# Side-chain replacements in a minibinder against ParE

A proline at the start of a helix was the most distinctive residue of the site on the target, the plasmid stabilization system protein ParE from Pseudomonadota. From there the site ran along neighbouring helices to a strand near the N terminus. The binder was a miniprotein of 84 residues.

Target sequence: MRLRYTPEAADELERILDGVAEKSPYGARRVQARIQAAIGRLLEQPGSGPPTDLRPMRRTLASPYLIFYVATASEIVVVGIRHGARDPAPMPDAPRRPA

Starting binder sequence: MRIRIRVRLRRSRQPGKLSLVASFFLTDENGDMVLPAENAREGAVRMLIADVPADASEEEIERVADEIIARGRAIMERYRRELQ

Folding the sequences together gives this model.
């Protein structure tokens, strides 16, 4: 099984990590590790995240971040990453659709 | 696949220090970021950090940056090989 991020999700990840790194570069490394650990669990159990209203997208938590993804037979595709407390749009729009 | 590298200086929590932060990732031909599954738990592998004194010369900063770039590139080349 393979892990892939859409360009939008990769940009969101980089913005999150750069924002944390501005104050604490080692903190950014810890946030990245938490996000990657959550995704590692998805690679073992792709259906473990609850579904969202936008099928077939699912979500999982790497507190305080919500990770939005689609699972296929061969890969996990991350389609969005949001800060759960600060993002006024808690889900990606349909145009940010899973691959 | 392409290895993408970003390097920047950031404040350190240690007084008198700056942190060189290098991020490495692979992109496919569509621009998607790709990662081998076995490396999902190695969060630090995609980000390397080296501290330098805040008064370090430009030459010292460049030398340290070159070193961490070379290390990160070698890691990402192994990942690229594993994806093929």
């Amino acid at each position: 099984m393979r892990l892939r991020y859409t360009p939008e999700a990769a940009d969101e990840l980089e913005r999150i990590l750069d924002g944390v790194a501005e104050k604490s570069p080692y903190g950014a490394r810890r946030v990245q590790a938490r996000i990657q650990a959550a995704i590692g669990r998805l690679l073992e159990q792709p259906g473990s995240g609850p579904p969202t209203d936008l099928r077939p997208m699912r979500r999982t938590l790497a507190s305080p971040y919500l990770i939005f993804y689609v699972a296929t037979a061969s890969e996990i595709v991350v389609v969005g990453i949001r800060h759960g407390a600060r993002d006024p749009a808690p889900m990606p729009d349909a145009p940010r659709r899973p691959a | 696949m392409r290895i993408r590298i970003r390097v920047r200086l950031r404040r350190s929590r240690q007084p008198g220090k700056l942190s060189l932060v290098a991020s490495f990732f692979l992109t496919d031909e569509n621009g998607d970021m790709v990662l081998p599954a076995e490396n999902a738990r190695e969060g630090a592998v995609r980000m390397l950090i080296a501290d330098v004194p805040a008064d370090a010369s430009e030459e010292e900063i460049e030398r340290v940056a070159d070193e961490i770039i070379a290390r990160g590139r070698a890691i990402m080349e192994r990942y690229r090989r594993e994806l093929q």

All structures and changes in binding described here were computed, and none was measured. Each step altered the parent sequence, meaning the best design up to that point, and was compared with it. Residues belong to the binder unless identified as the target's.

## The acidic helix face and the N-terminal strand

Step 1 made the replacement F25→Q in the binder's second strand, where phenylalanine had rested against target E14. Relative to the parent sequence, the variant was predicted to bind better. Glutamine made no lasting target contact, while R6 settled against target E14 and R10 against target E22. A polar group may have suited this charged surface better than an aromatic ring. The replacement was carried forward.

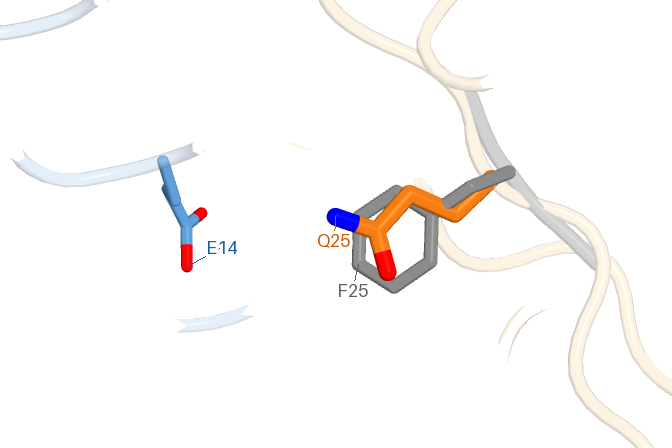
F25→Q beside target E14, with the old side chain in gray, the new one in orange and the target's residues in blue. These views use one predicted model apiece and draw its polar contacts as dashes; some don't hold up in repeat predictions, and the text doesn't count them.

Step 2 tested D32→M in the third strand, where aspartate had formed a salt bridge with target R4. This binder was expected to bind about as avidly as the parent sequence, which was retained. Methionine lay along target R4, Y5 and T6, so broader packing may have offset the lost charge pair.

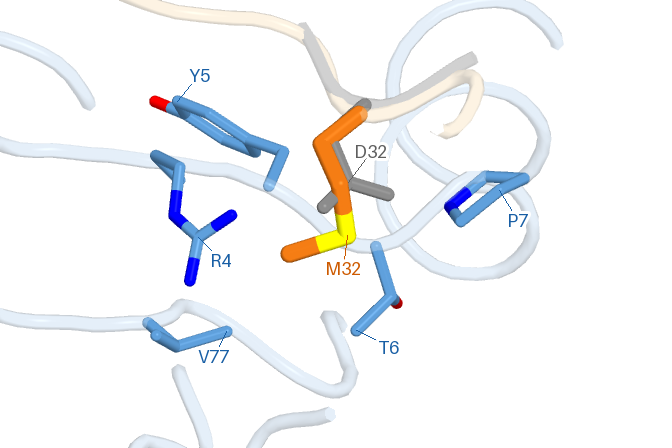
D32→M with target R4, Y5, T6, P7 and V77.

Step 3 combined M33→V, M47→V and A50→V. M33 had paired its backbone with target Y5 and packed against target Y5 and A10. In the fourth strand, M47 had touched target L17, A28 and R29, whereas A50 had no regular partner. Had this set been adopted, the predicted hold on the target would have been far weaker, and it was dropped. No bound arrangement could be modelled reliably. Short, branched valines perhaps failed to reach surfaces that the methionines covered, but the replacements were not tested separately.

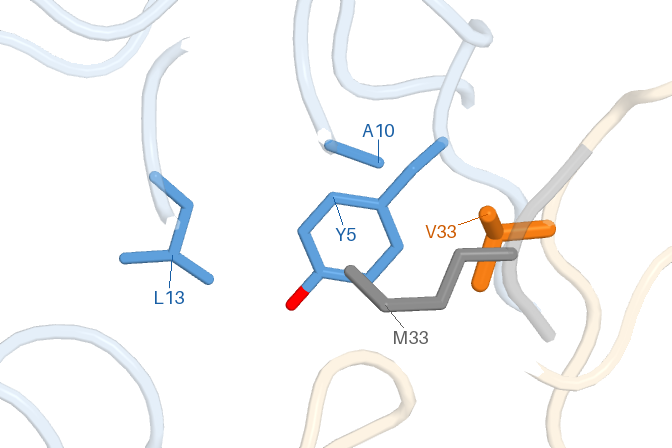
M33→V with target Y5, A10 and L13.

Step 4 introduced G31→D at a glycine that had only grazed target P7. The variant's computed binding paralleled that of the parent sequence, and glycine stayed. Aspartate also just brushed target P7, and R10 lost its contact with target E22. The position appeared peripheral enough to tolerate a charge.

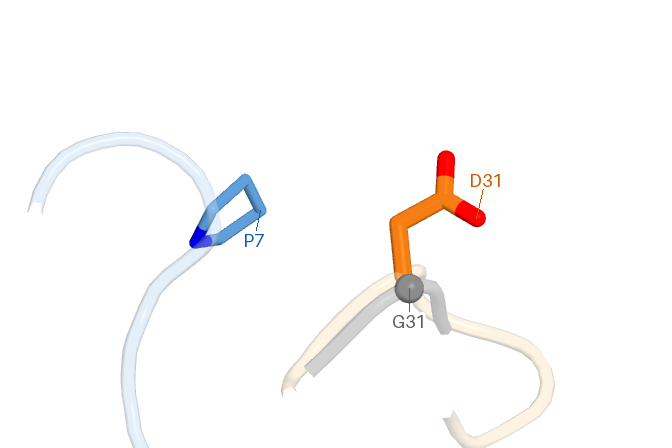
G31→D beside target P7.

## The binder's helix and its flanking strands

Step 5 joined N30→V, A40→H and V45→Y. N30 had lightly touched target P7, A40 had skimmed target Q36 and G40, and the V45 backbone had hydrogen-bonded to target Q32. The prediction classed this mutant as affinity-reducing, and it was not kept. V30 had no stable contact, H40 lay against target G40 and L43, and Y45 reached target L13 and L17 while keeping the backbone bond. Contacts appeared elsewhere, including a salt bridge from R6 to target D11, but S19 and V21 left the target's proline, P25. The larger side chains may have tilted the binder away from that end of the site.

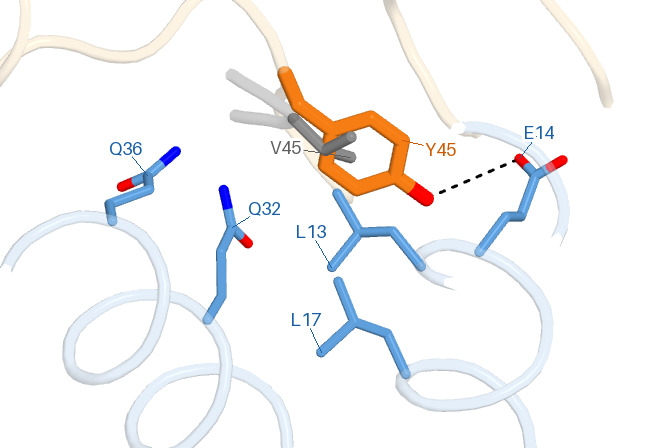
V45→Y with target L13, E14, L17, Q32 and Q36.

Step 6 comprised G31→M, M33→E and G43→M. G31 had been in marginal contact with target P7, as had G43 with target Q32 and Q36, while M33 had sat against target Y5 and A10. Relative to the parent sequence, the variant was predicted to bind far worse and was discarded. It gave no trustworthy bound structure. A carboxylate in methionine's largely nonpolar place was a plausible cause, consistent with step 3, although crowding at either former glycine could also have contributed.

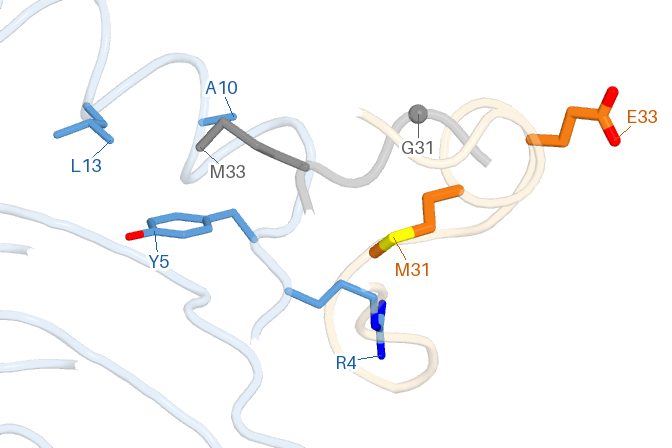
M33→E and G31→M with target R4, Y5, A10 and L13, the variant overlaid on the earlier design's pose.

Step 7 placed A44→P in the binder's helix. Alanine had touched target Y5 and hydrogen-bonded through its backbone to target Q36. The proline binder was expected to bind less avidly than the parent sequence, so alanine remained. P44 met target R29 in place of those partners, and R10 came away from target E22. Proline lacks an amide hydrogen and restricts the backbone, which may have distorted this part of the helix.

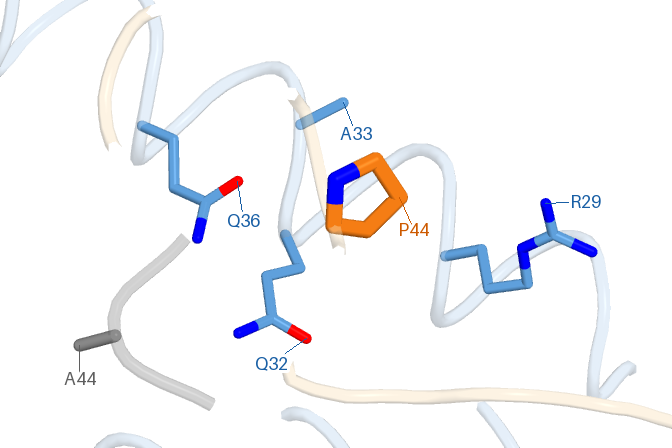
A44→P with target R29, Q32, A33 and Q36, the old binder overlaid on the new pose.

## The surface around the target's proline

Step 8 made S12→Y in the first strand, where serine had no persistent target contact. With this replacement adopted, the target was predicted to be held far more tightly, and the variant became the parent sequence. Tyrosine covered target A21, E22 and P25. R8 gained a salt bridge to target E14 and Q14 reached target P25, although R6, R10 and V21 each lost some packing. The large ring probably spanned a gap that serine could not, burying nonpolar surface at the end of the target's first helix.

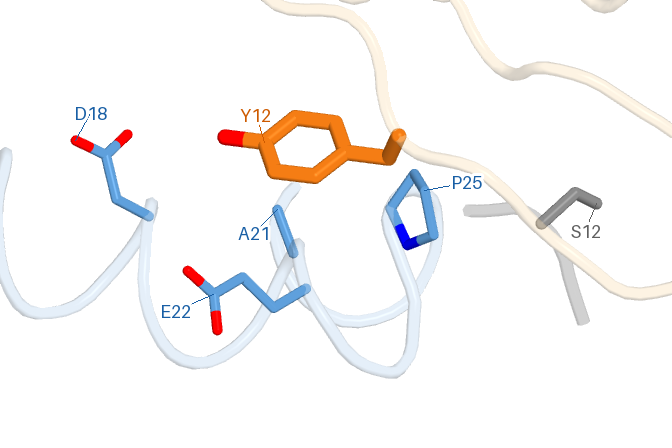
S12→Y with target D18, A21, E22 and P25, the old binder overlaid on the new pose.

Step 9 examined M47→L, at a methionine that now touched target A28, R29 and Q32. The variant's modelled binding roughly matched that of the parent sequence, which was unchanged. Leucine kept target A28 and R29 but lost target Q32. A hydrophobic side chain of similar size seemed sufficient here.

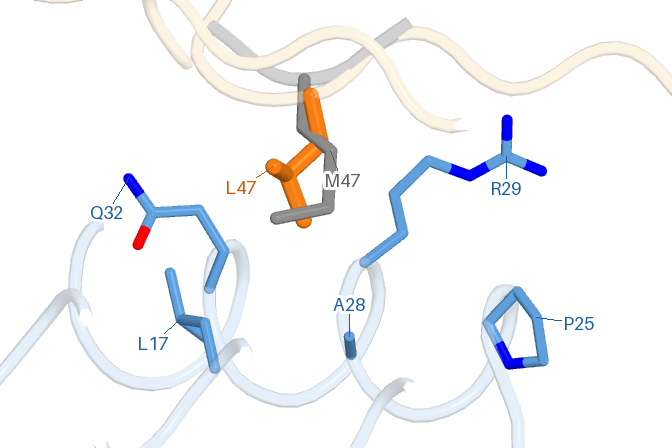
M47→L with target L17, P25, A28, R29 and Q32.

## The strand pairing and the adjoining helices

Step 10 tested G31→S, again at the glycine on the fringe of target P7. The prediction classed the mutant as affinity-neutral, and it was not carried forward. Serine found no steady partner. The backbone bond to target Y5 passed from M33 to V34, M33 packed against target R4 and T6, and D32 lost its salt bridge to target R4. The strands apparently could pair in a second, comparable way.

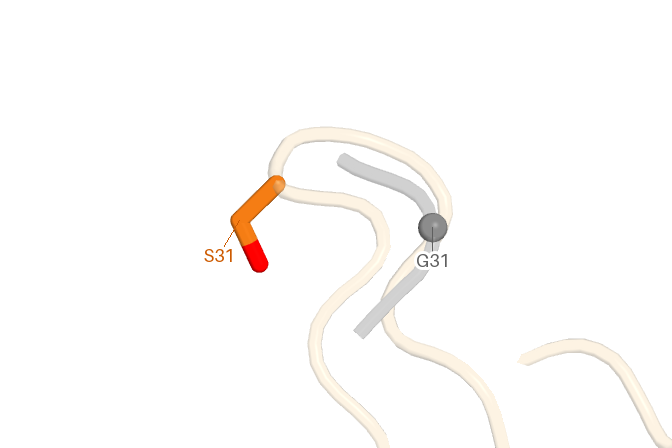
G31→S, the old binder overlaid on the new pose, with no target residue near enough to draw.

Step 11 combined L35→G, R41→A and V45→Q. L35 had made both a backbone bond and a packing contact with target L3, R41 had formed a salt bridge with target E44, and V45 had no lasting contact in this parent sequence. Relative to it, the variant was predicted to bind better, and all three replacements were carried forward.

G35 preserved the backbone bond. A41 packed against target Q36 and I39, and its backbone bonded to target Q36, a link that A40 lost. Q45 lay against target L13 and Q32, with a hydrogen bond to the latter and a backbone bond to target Q36. Alanine may have let the helix approach more closely while glutamine supplied reach and a polar tip, but the gain could not be assigned to any single replacement.

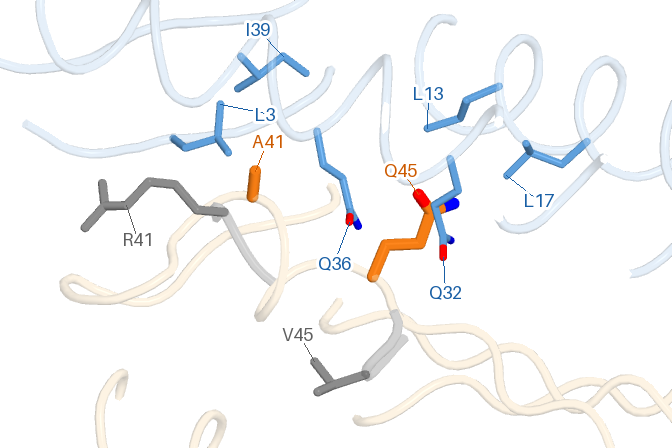
R41→A and V45→Q with target L3, L13, L17, Q32, Q36 and I39, the old binder overlaid on the new pose.

## The binder's sheet across the target's helices

Step 12 introduced I49→M, where isoleucine had rested on target P25, Y26 and R29. This binder was expected to bind about as avidly as the parent sequence, and isoleucine was retained. Methionine touched the same residues, and M33 added a contact with target A10. The patch seemed to accept either a branched or an unbranched hydrophobic side chain.

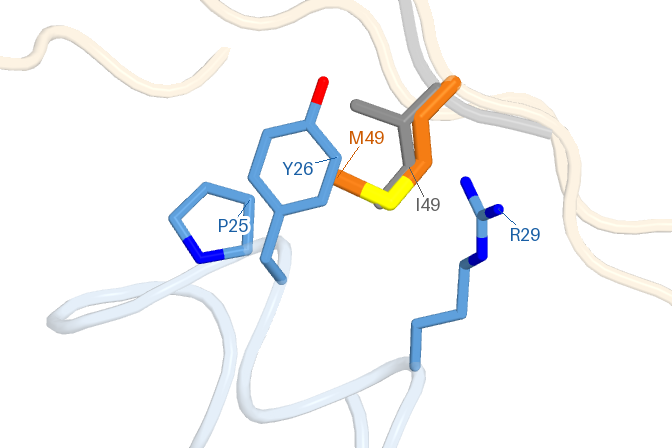
I49→M with target P25, Y26 and R29.

Step 13 made Y12→A, at the tyrosine lying over target A21, E22 and P25. Had it been adopted, the computed hold on the target would have been far weaker, so tyrosine stayed. Alanine made no stable contact. The salt bridges from R8 to target E14 and from R10 to target D18 also disappeared, though R6, V21 and M33 gained packing. Together with step 8, this suggested that the ring both buried surface and positioned the first strand's arginines.

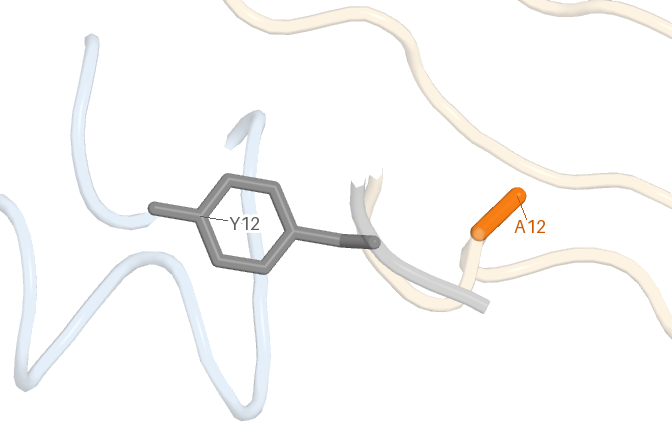
Y12→A, the old binder overlaid on the new pose, with no target residue near enough to draw.

Step 14 joined Q14→R, Q45→D and M47→L. Q14 had touched target P25, Q45 had engaged target L13, Q32 and Q36, and M47 had covered target L17, A28, R29 and Q32. In predicted binding the variant underperformed the parent sequence, and it was set aside. R14 stayed on target P25 and bonded to the backbone of target K23, while L47 kept target A28 and R29. D45 had no steady partner, and A41 separated from target Q36 and I39. Since M47→L alone had been neutral earlier, the shorter, charged aspartate was the likeliest cause, though it was never isolated.

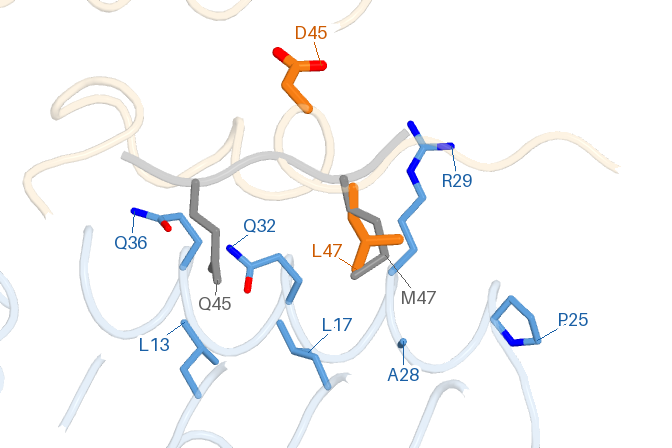
M47→L and Q45→D with target L13, L17, P25, A28, R29, Q32 and Q36.

Step 15 tested Q14→W at the glutamine beside target P25. The mutant's computed class was affinity-neutral, and the parent sequence stood. Tryptophan spread over target K23, S24 and P25, and V21 regained target P25. The contacts did not explain why this extra packing brought no benefit.

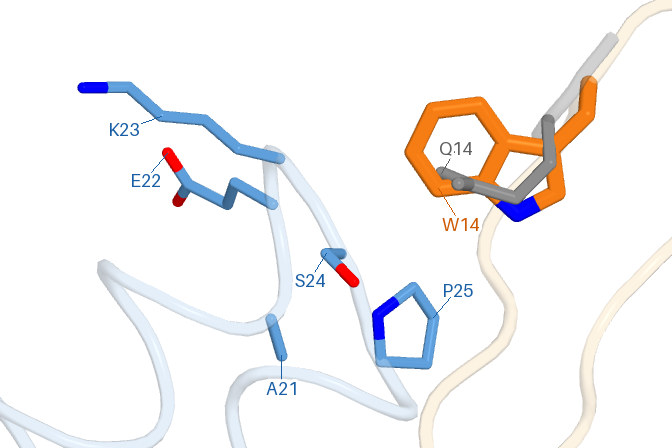
Q14→W with target A21, E22, K23, S24 and P25.

Step 16 comprised R6→Y, Y12→A and Q25→R. R6 had formed a salt bridge with target E14, which Q25 only brushed, and Y12 had covered target A21, E22 and P25. Relative to the parent sequence, the variant was predicted to bind far worse and was rejected. Neither Y6 nor A12 held a contact. R25 touched target A10 and formed salt bridges with target D11 and E14, but the binder shifted, and Q14 and S19 left target P25. Judging from step 13, losing Y12 could have sufficed, so the effects of the other replacements remained uncertain.

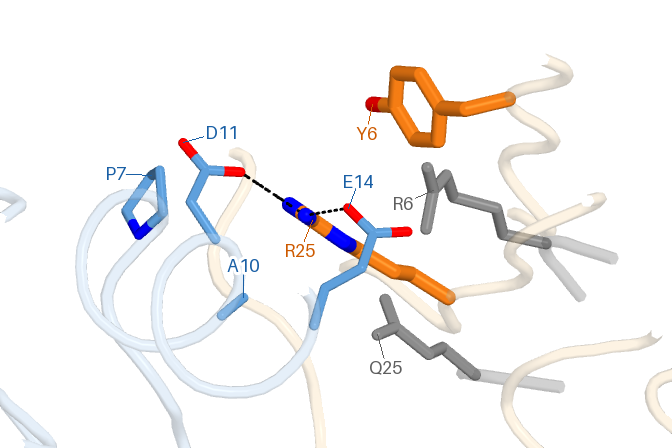
Q25→R and R6→Y with target P7, A10, D11 and E14.

Step 17 introduced Q14→L, again replacing the glutamine on target P25. This binder was expected to bind about as avidly as the parent sequence, and glutamine was kept. Leucine touched target K23 and P25, and V21 also met the proline. Because glutamine, tryptophan and leucine fared alike, the position probably lay on a tolerant rim of the interface.

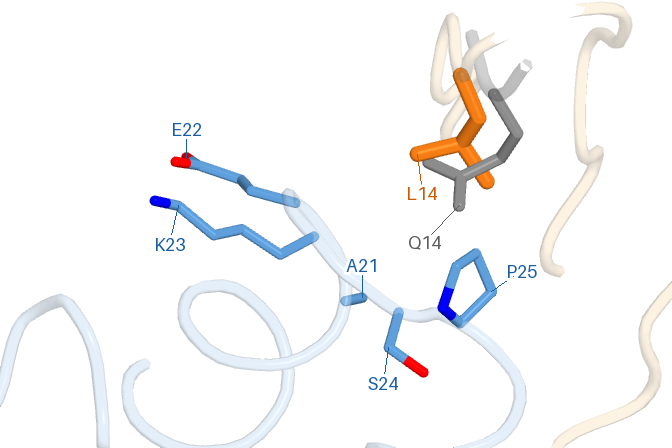
Q14→L with target A21, E22, K23, S24 and P25.

## The arginine of the target's strand

Step 18 made D32→V at the aspartate paired with target R4. Had it been adopted, the target was predicted to be held about equally tightly, and the parent sequence was left as it was. Valine packed against target R4 and P7 without a salt bridge. As with methionine in step 2, nonpolar contact appeared able to stand in for the charge pair.

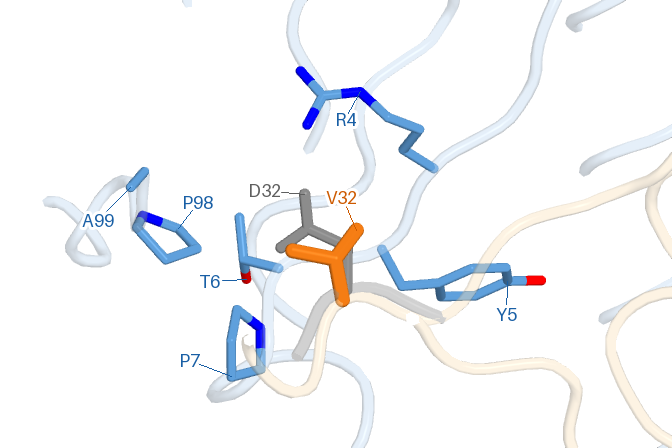
D32→V with target R4, Y5, T6, P7, P98 and A99.

## The interface as a whole

The best design overall was the variant from step 11, carrying S12→Y, F25→Q, L35→G, R41→A and V45→Q. It was predicted to bind far better than the starting binder, and its interface was modelled with confidence.

Final binder sequence: MRIRIRVRLRRYRQPGKLSLVASFQLTDENGDMVGPAENAAEGAQRMLIADVPADASEEEIERVADEIIARGRAIMERYRRELQ

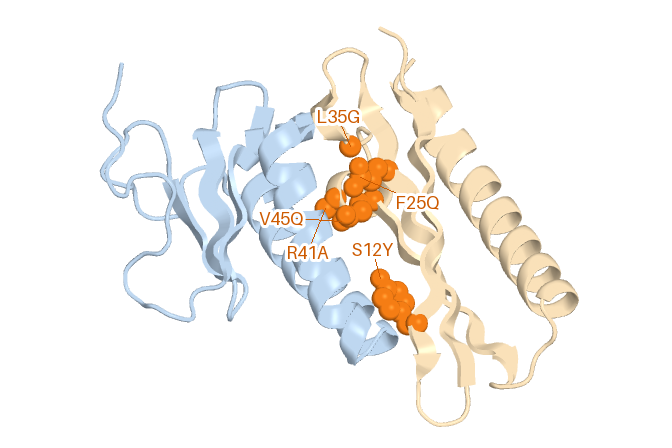
The whole final complex, with the target in pale blue, the binder in pale orange and the side chains that differ from the start as orange spheres.

The predictions most clearly favored tyrosine at binder position 12, covering target A21, E22 and P25 where serine and alanine fell short. Arginines at positions 6, 8 and 10 complemented target E14 and D18, and glutamine was preferred to phenylalanine at position 25 beside that acidic face. Medium-sized hydrophobic side chains suited the surface from target P25 to R29, with methionine or leucine at binder position 47 and isoleucine or methionine at 49.

Across the rest of the site, the predictions favored backbone pairing with target L3 and Y5, with methionine retained at binder position 33. G35, A41 and Q45 were favored as a group, the latter two engaging the area around target Q32 and Q36. Binder positions 14, 31 and 32 accepted each single replacement tried, without predicted gain. The predictions argued against a small residue at position 12 and proline at 44. Less certainly, because they appeared only in combinations, valine or glutamate at 33, valine at 47, and aspartate or tyrosine at 45 were also choices to avoid.